Nanobody edits against a BrnT family toxin

A phenylalanine on a strand, flanked by an aspartate and a tyrosine, marks this site on the BrnT family toxin of Calothrix elsteri. All structures and binding effects here are predictions, not measurements, and may be mistaken.

Target sequence: MKFDWDTNKAASNLSKHGVSFEEAQTVFDDSLYVDFYDPEHSVNEERYLIVGESKRGRLLIVSYTERGDSIRLISARELTRLEREIYEER

Starting nanobody: QVQLQESGGGLEQPGGSLRLSCATSGVRFRNYQMGWYRQAPGKQRELVATFALPFLTYYADFVEGRFTISRDNAKNTVYLQMNGLRPEDTAVYYCHAGSSRRGGRPREEYWGQGTQVTVSS

The two are predicted to dock like this:
């Protein structure tokens, strides 16, 4: 699985959310991850949200799109405590 | 085999209410994104509501707070409560299940047969 991203967005995301895209891509290695179609942000291309545990042991939500055989990362952040509680009770 | 069966459609007056149900089999809600779409004659099928994440639902702008998606895991049923119905809501309403992506597997989509909602003008 190949990943790419805009380096300016990656820097902004790290500054705003404390999550590097290098960490965010590791969520795709979580055998228990789930993903959802994101209709709110699917304007010119299909966007998806993935939720799972990164290799650093944090639950992340990552916005992405598919580009052929590659995954383009758009944003990533930790789940809030409320979101984590709801996610784990599902 | 995933199967989805809608019910609860019918004829209603403007301002009225209907509750659509989608009985599911072969669906573990943990593995599928459930939602409702609609299609009016001569129009493209459009999303009405979906569970975007376990903690978040999405509603199309035209819903304007009038519809509520919900689910009952014990009954394997998804609902769409439709209030404040308008003639523009006239369409066939479809239950939809989209599989999550795992391990490089292709995404799967399943559709019900649809239930007609008609709001008199």
């Amino acid at each position: 699985m190949k990943f790419d991203w805009d380096t300016n967005k990656a820097a902004s995301n790290l500054s705003k959310h404390g999550v590097s895209f290098e960490e965010a891509q590791t969520v795709f290695d979580d055998s228990l991850y789930v993903d959802f179609y994101d209709p709110e942000h699917s304007v010119n291309e299909e966007r998806y949200l993935i939720v799972g545990e990164s290799k650093r042991g944090r639950l992340l939500i990552v916005s992405y799109t598919e580009r052929g055989d590659s995954i383009r990362l758009i944003s990533a952040r930790e789940l809030t405590r409320l979101e984590r509680e709801i996610y784990e009770e599902r | 085999q995933v199967q989805l069966q809608e019910s609860g459609g019918g004829l209603e007056q403007p301002g009225g209410s209907l509750r659509l149900s989608c009985a599911t089999s072969g669906v573990r809600f943990r593995n599928y994104q459930m939602g409702w779409y609609r299609q009016a004659p001569g129009k493209q099928r459009e999303l009405v509501a979906t569970f975007a994440l376990p903690f978040l639902t999405y509603y199309a702008d035209f819903v304007e707070g009038r519809f509520t998606i919900s689910r009952d895991n014990a009954k394997n049923t998804v609902y769409l409560q439709m209030n404040g119905l308008r003639p523009e809501d006239t369409a066939v309403y479809y239950c939809h299940a989209g599989s999550s992506r795992r391990g490089g597997r292709p995404r799967e989509e399943y559709w019900g047969q649809g239930t007609q909602v008609t709001v008199s003008s």

Numbering is sequential along each chain, not an antibody scheme. Edited residues are the binder's, and the residues they touch are the target's. The parent sequence is the best design so far.

1. Q: In CDR2, Pro54 grazes target Ile86, Phe55 rests on Leu79, Glu83 and Ile86, and Tyr58 on Pro39 and Glu40. Is P54I+F55E+Y58E predicted to undermine the parent sequence's binding?

A: Yes, it undermines it. No reliable pose emerges. Two packing rings become acids near target glutamates, plausibly causing repulsion.

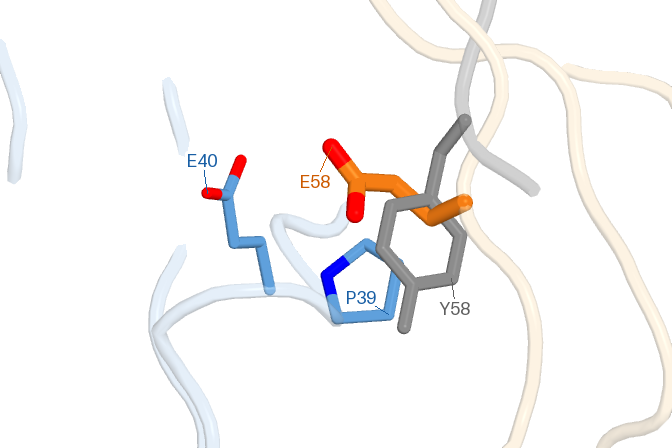
Y58E beside target Pro39 and Glu40, with the old side chain gray, the new one orange and the target blue. Only one of the repeated predictions is pictured each time, with dashes for its possible hydrogen bonds; the text goes by what most predictions agree on, which may be fewer bonds.

2. Q: CDR1 Arg30 lies against the like-charged target Arg90, Tyr58 covers Pro39 and Glu40, and CDR3 Ser100 brushes Asp35. Does R30D+Y58M+S100Y leave predicted binding better or worse?

A: Worse. The placement is uncertain, so contacts cannot explain why removing the like-charge pairing fails to help.

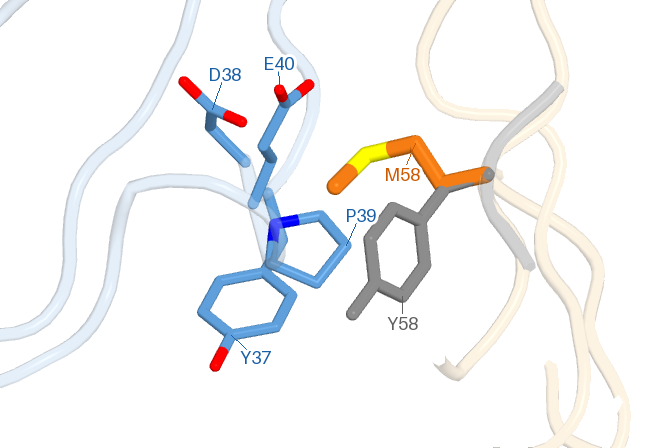
Y58M, laid onto the parent's pose, near target Pro39 and Glu40.

3. Q: Arg30 meets target Arg90, CDR2 Thr50 touches Pro39, and CDR3 Arg102 skims Tyr33. Is R30K+T50I+R102Q a stronger or weaker binder in the model?

A: Neither, about on par. Lys30 only grazes Arg90, while Ile50 and Gln102 make much the same contacts as before. The parent sequence stays.

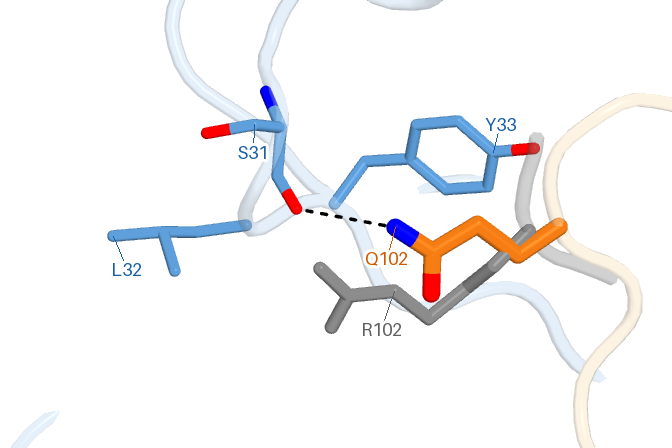
R102Q near target Ser31, Leu32 and Tyr33.

4. Q: Phe55 sits on target Leu79, Glu83 and Ile86, while CDR3 Arg107 forms a salt bridge with Asp35 and leans on Tyr48. Is F55N+R107Q expected to retain less affinity?

A: Yes, it retains less. No convincing complex forms. Losing either the hydrophobic ring or the charge pair could be responsible.

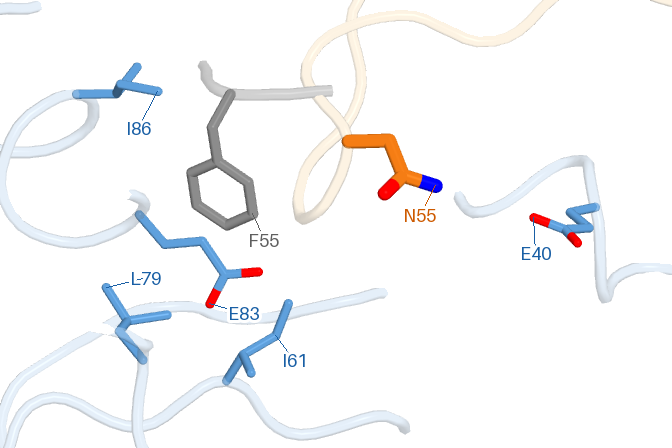
F55N, laid onto the parent's pose, near target Leu79, Glu83 and Ile86.

5. Q: Thr50 and Tyr58 touch target Pro39, and Phe55 lies against the helix bearing Ile86. Does T50Y+F55Y+Y58H undermine modelled binding?

A: Yes, and the pose is unresolved. Keeping rings at 55 and 58 is apparently not enough, though bulk at 50 may also interfere.

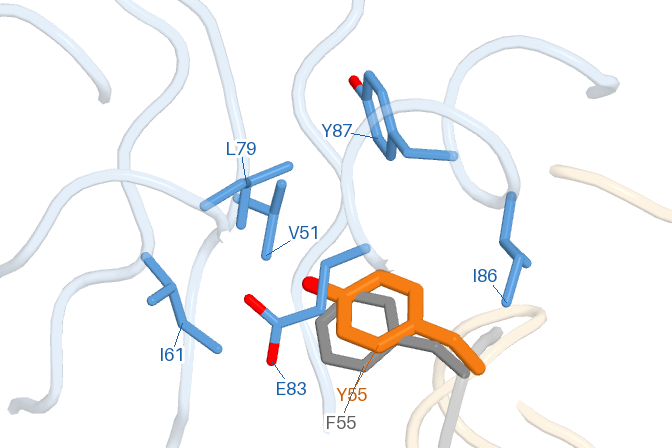
F55Y near target Leu79, Glu83, Ile86 and Tyr87.

6. Q: Pro54 and Ser100 lightly touch target Ile86 and Asp35, respectively. Is predicted binding better or worse with P54A+S100T?

A: Neither; it looks about equal, and the parent sequence stays. Thr100 packs against Val34, Asp35 and Phe36. Binder Leu53 and Leu56 gain contacts while Thr50 loses Pro39, so the changes may cancel.

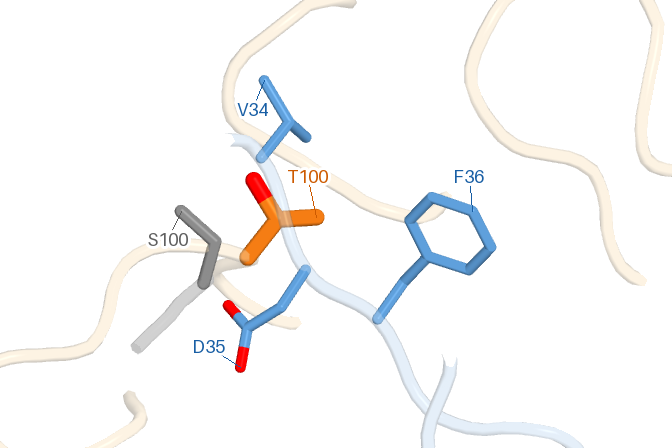
S100T beside target Val34, Asp35 and Phe36.

7. Q: CDR1 Gln33 rests on target Phe36 and Tyr37 and hydrogen-bonds to the latter's backbone, while Tyr58 covers Pro39 and Glu40. Is Q33M+Y58K predicted to be stronger or weaker?

A: Weaker, with no dependable pose. Methionine cannot replace the amide's hydrogen bond, but losing the tyrosine may matter too.

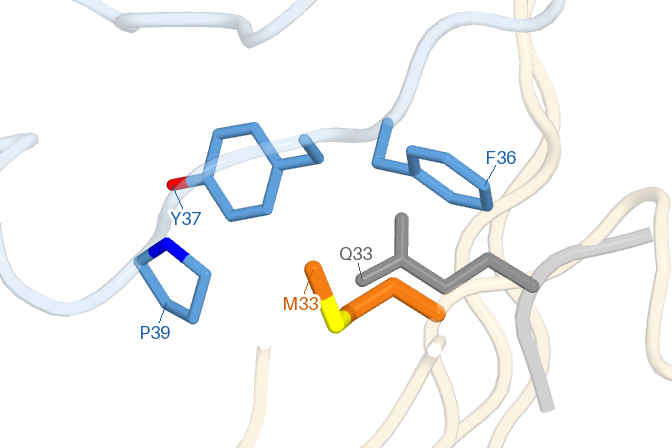
Q33M near target Phe36, Tyr37 and Pro39.

8. Q: CDR2 Leu53 touches target Phe36 and Ile61, and CDR3 Arg101 forms a salt bridge with Glu66. Does L53W+R101W retain less computed affinity?

A: No, about the same. In a shifted pose, Trp53 spreads over more hydrophobic surface and hydrogen-bonds to Glu83, while Trp101 lies along Asp35 to Tyr37. Losing the salt bridge and Phe55's contact with Glu83 may offset this. Neither edit is kept.

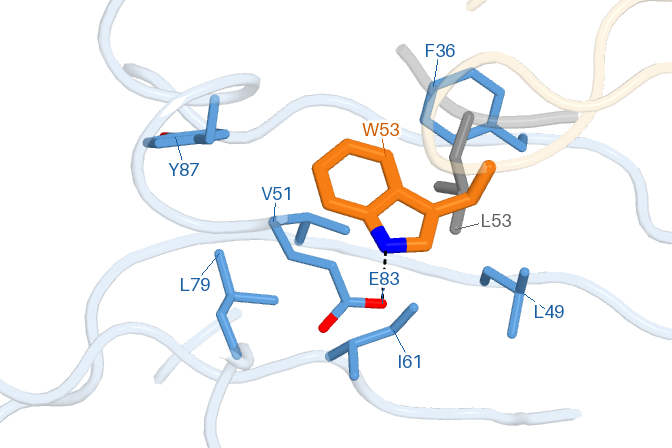
L53W among target Phe36, Val51, Ile61, Glu83 and Tyr87.

9. Q: CDR2 Thr57 has no steady contact, and Arg101 pairs with target Glu66. Is T57I+R101I predicted to undermine binding?

A: No, it builds on it and becomes the parent sequence. Ile57 still makes no steady contact. Ile101 packs on Asp35 and Tyr48 and bonds backbone to backbone with Asp35. Binder Ser100 and Arg102 also gain hydrogen bonds to the target backbone, suggesting that CDR3 sits better along this strand.

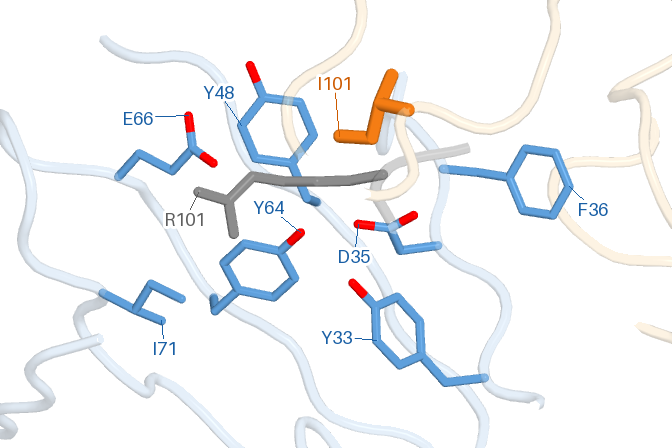
R101I near target Asp35, Tyr48 and Glu66.

10. Q: Ser100 and Ile101 both hydrogen-bond to target Asp35's backbone, and they pack on Phe36 and Tyr48, respectively. Does S100F+I101M leave modelled binding better or worse?

A: Far worse, without a trustworthy pose. A ring at 100 may crowd the strand, though the edits are not separated.

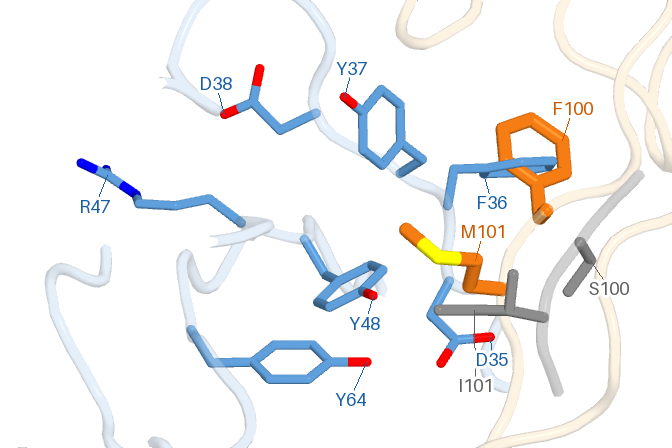
S100F+I101M, laid onto the parent's pose, near target Asp35, Phe36 and Tyr48.

11. Q: CDR1 Asn31 brushes target Phe36, Ser100 bonds to Asp35, and Arg107 now rests on Tyr37. Is N31Q+S100K+R107N expected to be stronger or weaker?

A: Weaker. Gln31 remains peripheral, Lys100 bonds to Tyr48 instead, and Asn107 loses steady contact. Binder Ile101 releases Asp35 and Tyr48, so disturbed strand pairing is a likely cost.

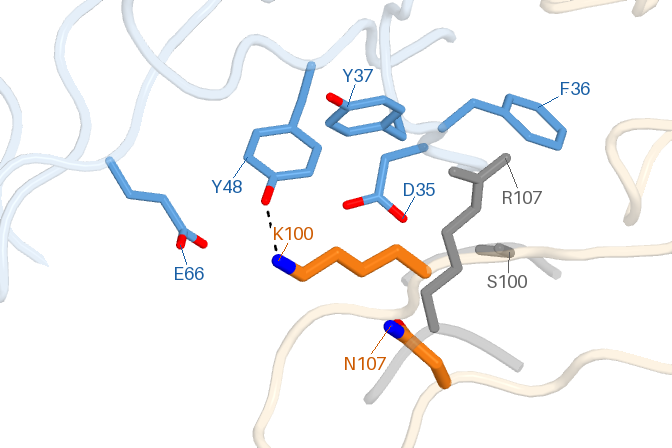
S100K+R107N near target Asp35, Tyr37 and Tyr48.

12. Q: Phe55 nestles among target Ile61, Leu79, Glu83, Ile86 and Tyr87, Tyr58 hydrogen-bonds to Asp38, and Ile101 holds Asp35. Does F55M+Y58F+I101F retain less predicted affinity?

A: Yes, it retains less, and its placement is uncertain. Phe58 lacks the bonding hydroxyl, and the other edits may fit poorly despite being hydrophobic.

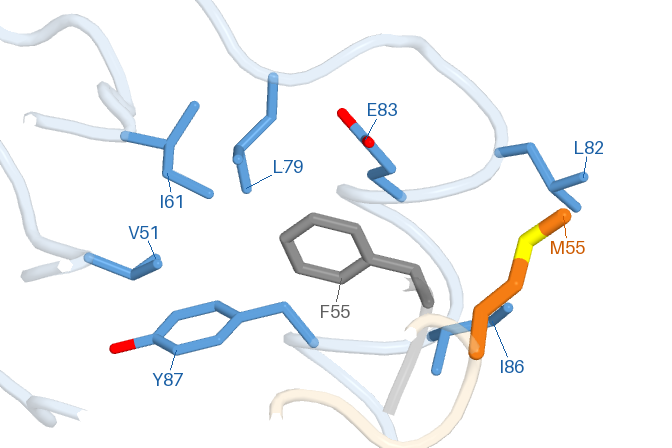
F55M near target Ile61, Leu79, Ile86 and Tyr87.

13. Q: Pro54 grazes target Ile86, CDR3 Gly98 grazes Phe36, and Ile101 lies on Asp35 and Tyr48. Does P54A+G98L+I101M undermine computed binding?

A: No, it improves greatly and becomes the parent sequence. The pose shifts: Ala54 packs on Ile86, Leu98 on Tyr37, and Met101 against target Met1, Phe28, Tyr64 and Ile71. Added hydrophobic burial probably helps. No edit earns sole credit, since P54A and I101M each appeared earlier in mutants that brought no gain.

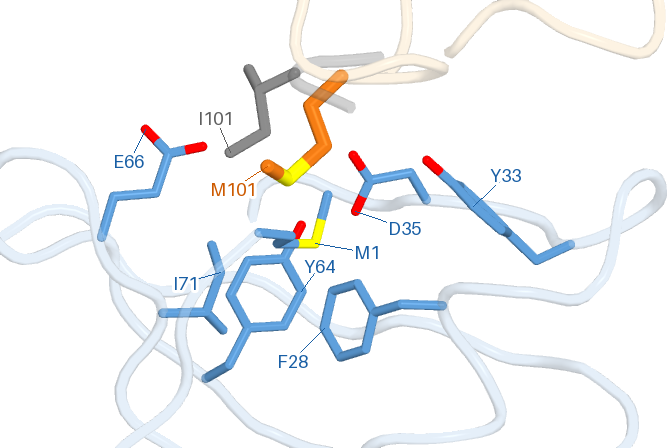
I101M, with the old binder laid onto the new pose, near target Met1, Phe28, Tyr64 and Ile71.

14. Q: Leu53 now touches target Val34 and Arg90, CDR2 Leu56 touches Phe36, and Arg102 hydrogen-bonds to the backbone of Ser31 and Tyr33. Is predicted binding better or worse with L53G+L56V+R102Y?

A: Far worse. The pose moves, Gly53 loses contact, Val56 only skims the surface, and binder Thr50 leaves Phe36. Tyr102 keeps Tyr33 but not Ser31. Thinner CDR2 packing likely contributes.

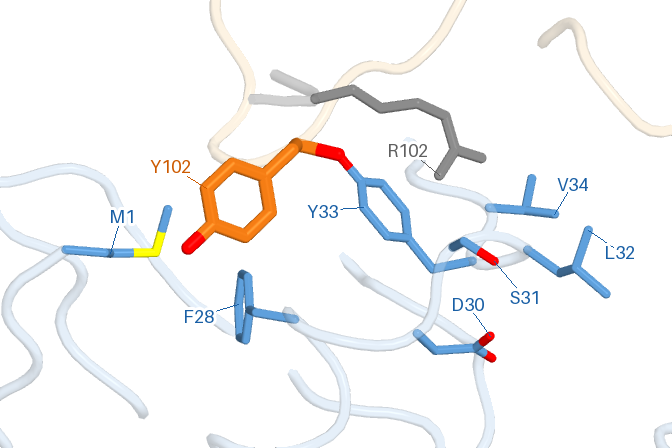
R102Y near target Ser31, Leu32 and Tyr33.

15. Q: CDR2 Phe51 and Ile57 brush target Phe36, and Ser100 sits on Asp35. Is F51L+I57M+S100I stronger or weaker in the model?

A: Weaker. Leu51 loses contact and Met57 stays marginal. Ile100 adds Val34, but binder Met101 leaves Met1, Tyr64 and Ile71, perhaps displaced by its larger neighbor.

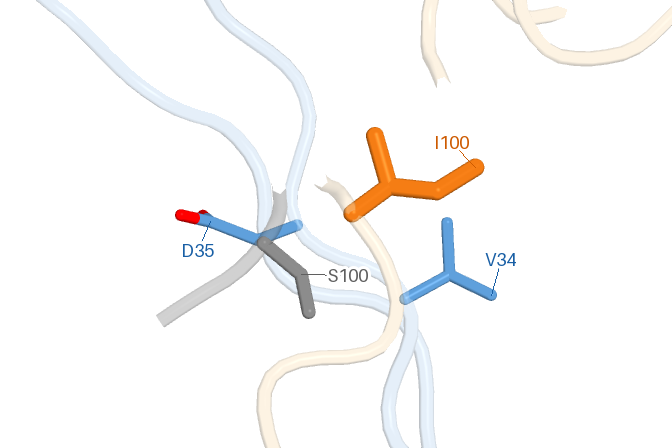
S100I, with the old binder laid onto the new pose, beside target Val34 and Asp35.

16. Q: Thr50 and Leu56 press on target Phe36, and Phe55 on Val51, Leu79, Glu83 and Ile86. Is T50P+F55L+L56F expected to retain less affinity?

A: Yes, far less. In a shifted pose, Pro50 only grazes Pro39, Leu55 keeps just Glu83 and Ile86, and Phe56 moves to Leu49 and Ile61. CDR2 seems to lose its fit around Phe36.

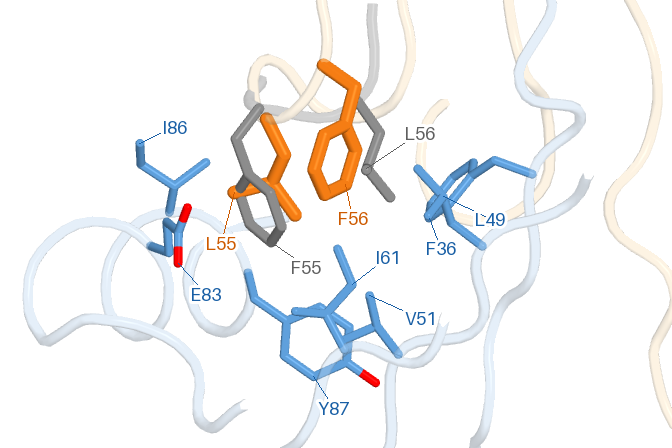
F55L+L56F near target Phe36, Leu49, Ile61 and Ile86.

The best design is mutant 13, carrying P54A+T57I+G98L+R101M and predicted to bind far better than the start: QVQLQESGGGLEQPGGSLRLSCATSGVRFRNYQMGWYRQAPGKQRELVATFALAFLIYYADFVEGRFTISRDNAKNTVYLQMNGLRPEDTAVYYCHALSSMRGGRPREEYWGQGTQVTVSS

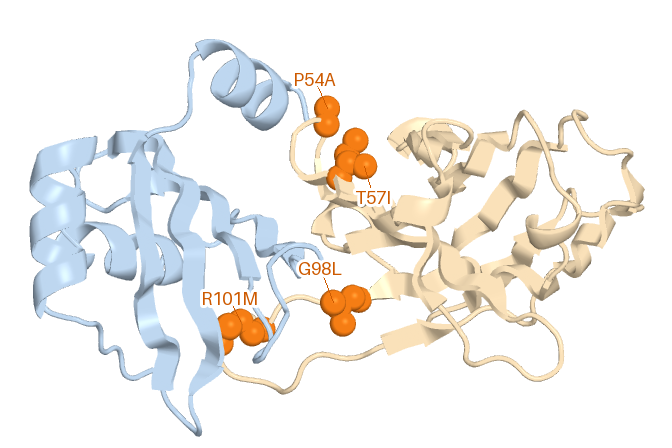
The final complex, with the target pale blue, the binder pale orange and changed side chains as orange spheres.

The predictions favor surrounding target Phe36 and Tyr37 with binder Gln33, Thr50, Ala52, Leu56 and Leu98, the glutamine also bonding to the backbone. They favor Phe55 against the patch around Leu79 and Ile86, a small Ala54 beside it, and Tyr58 over Pro39 and Glu40. In CDR3, they favor a small residue at 100, a flexible hydrophobic Met101 reaching Phe28 and Ile71, Arg102 bonding to the target backbone, and Arg107 pairing with Asp35 and Glu66.

They disfavor replacing Phe55, Tyr58 or Arg107, putting large side chains at 100, and trimming the leucines at 53 and 56. Every such mutant fares worse, though always with other edits present, so these warnings remain inferences.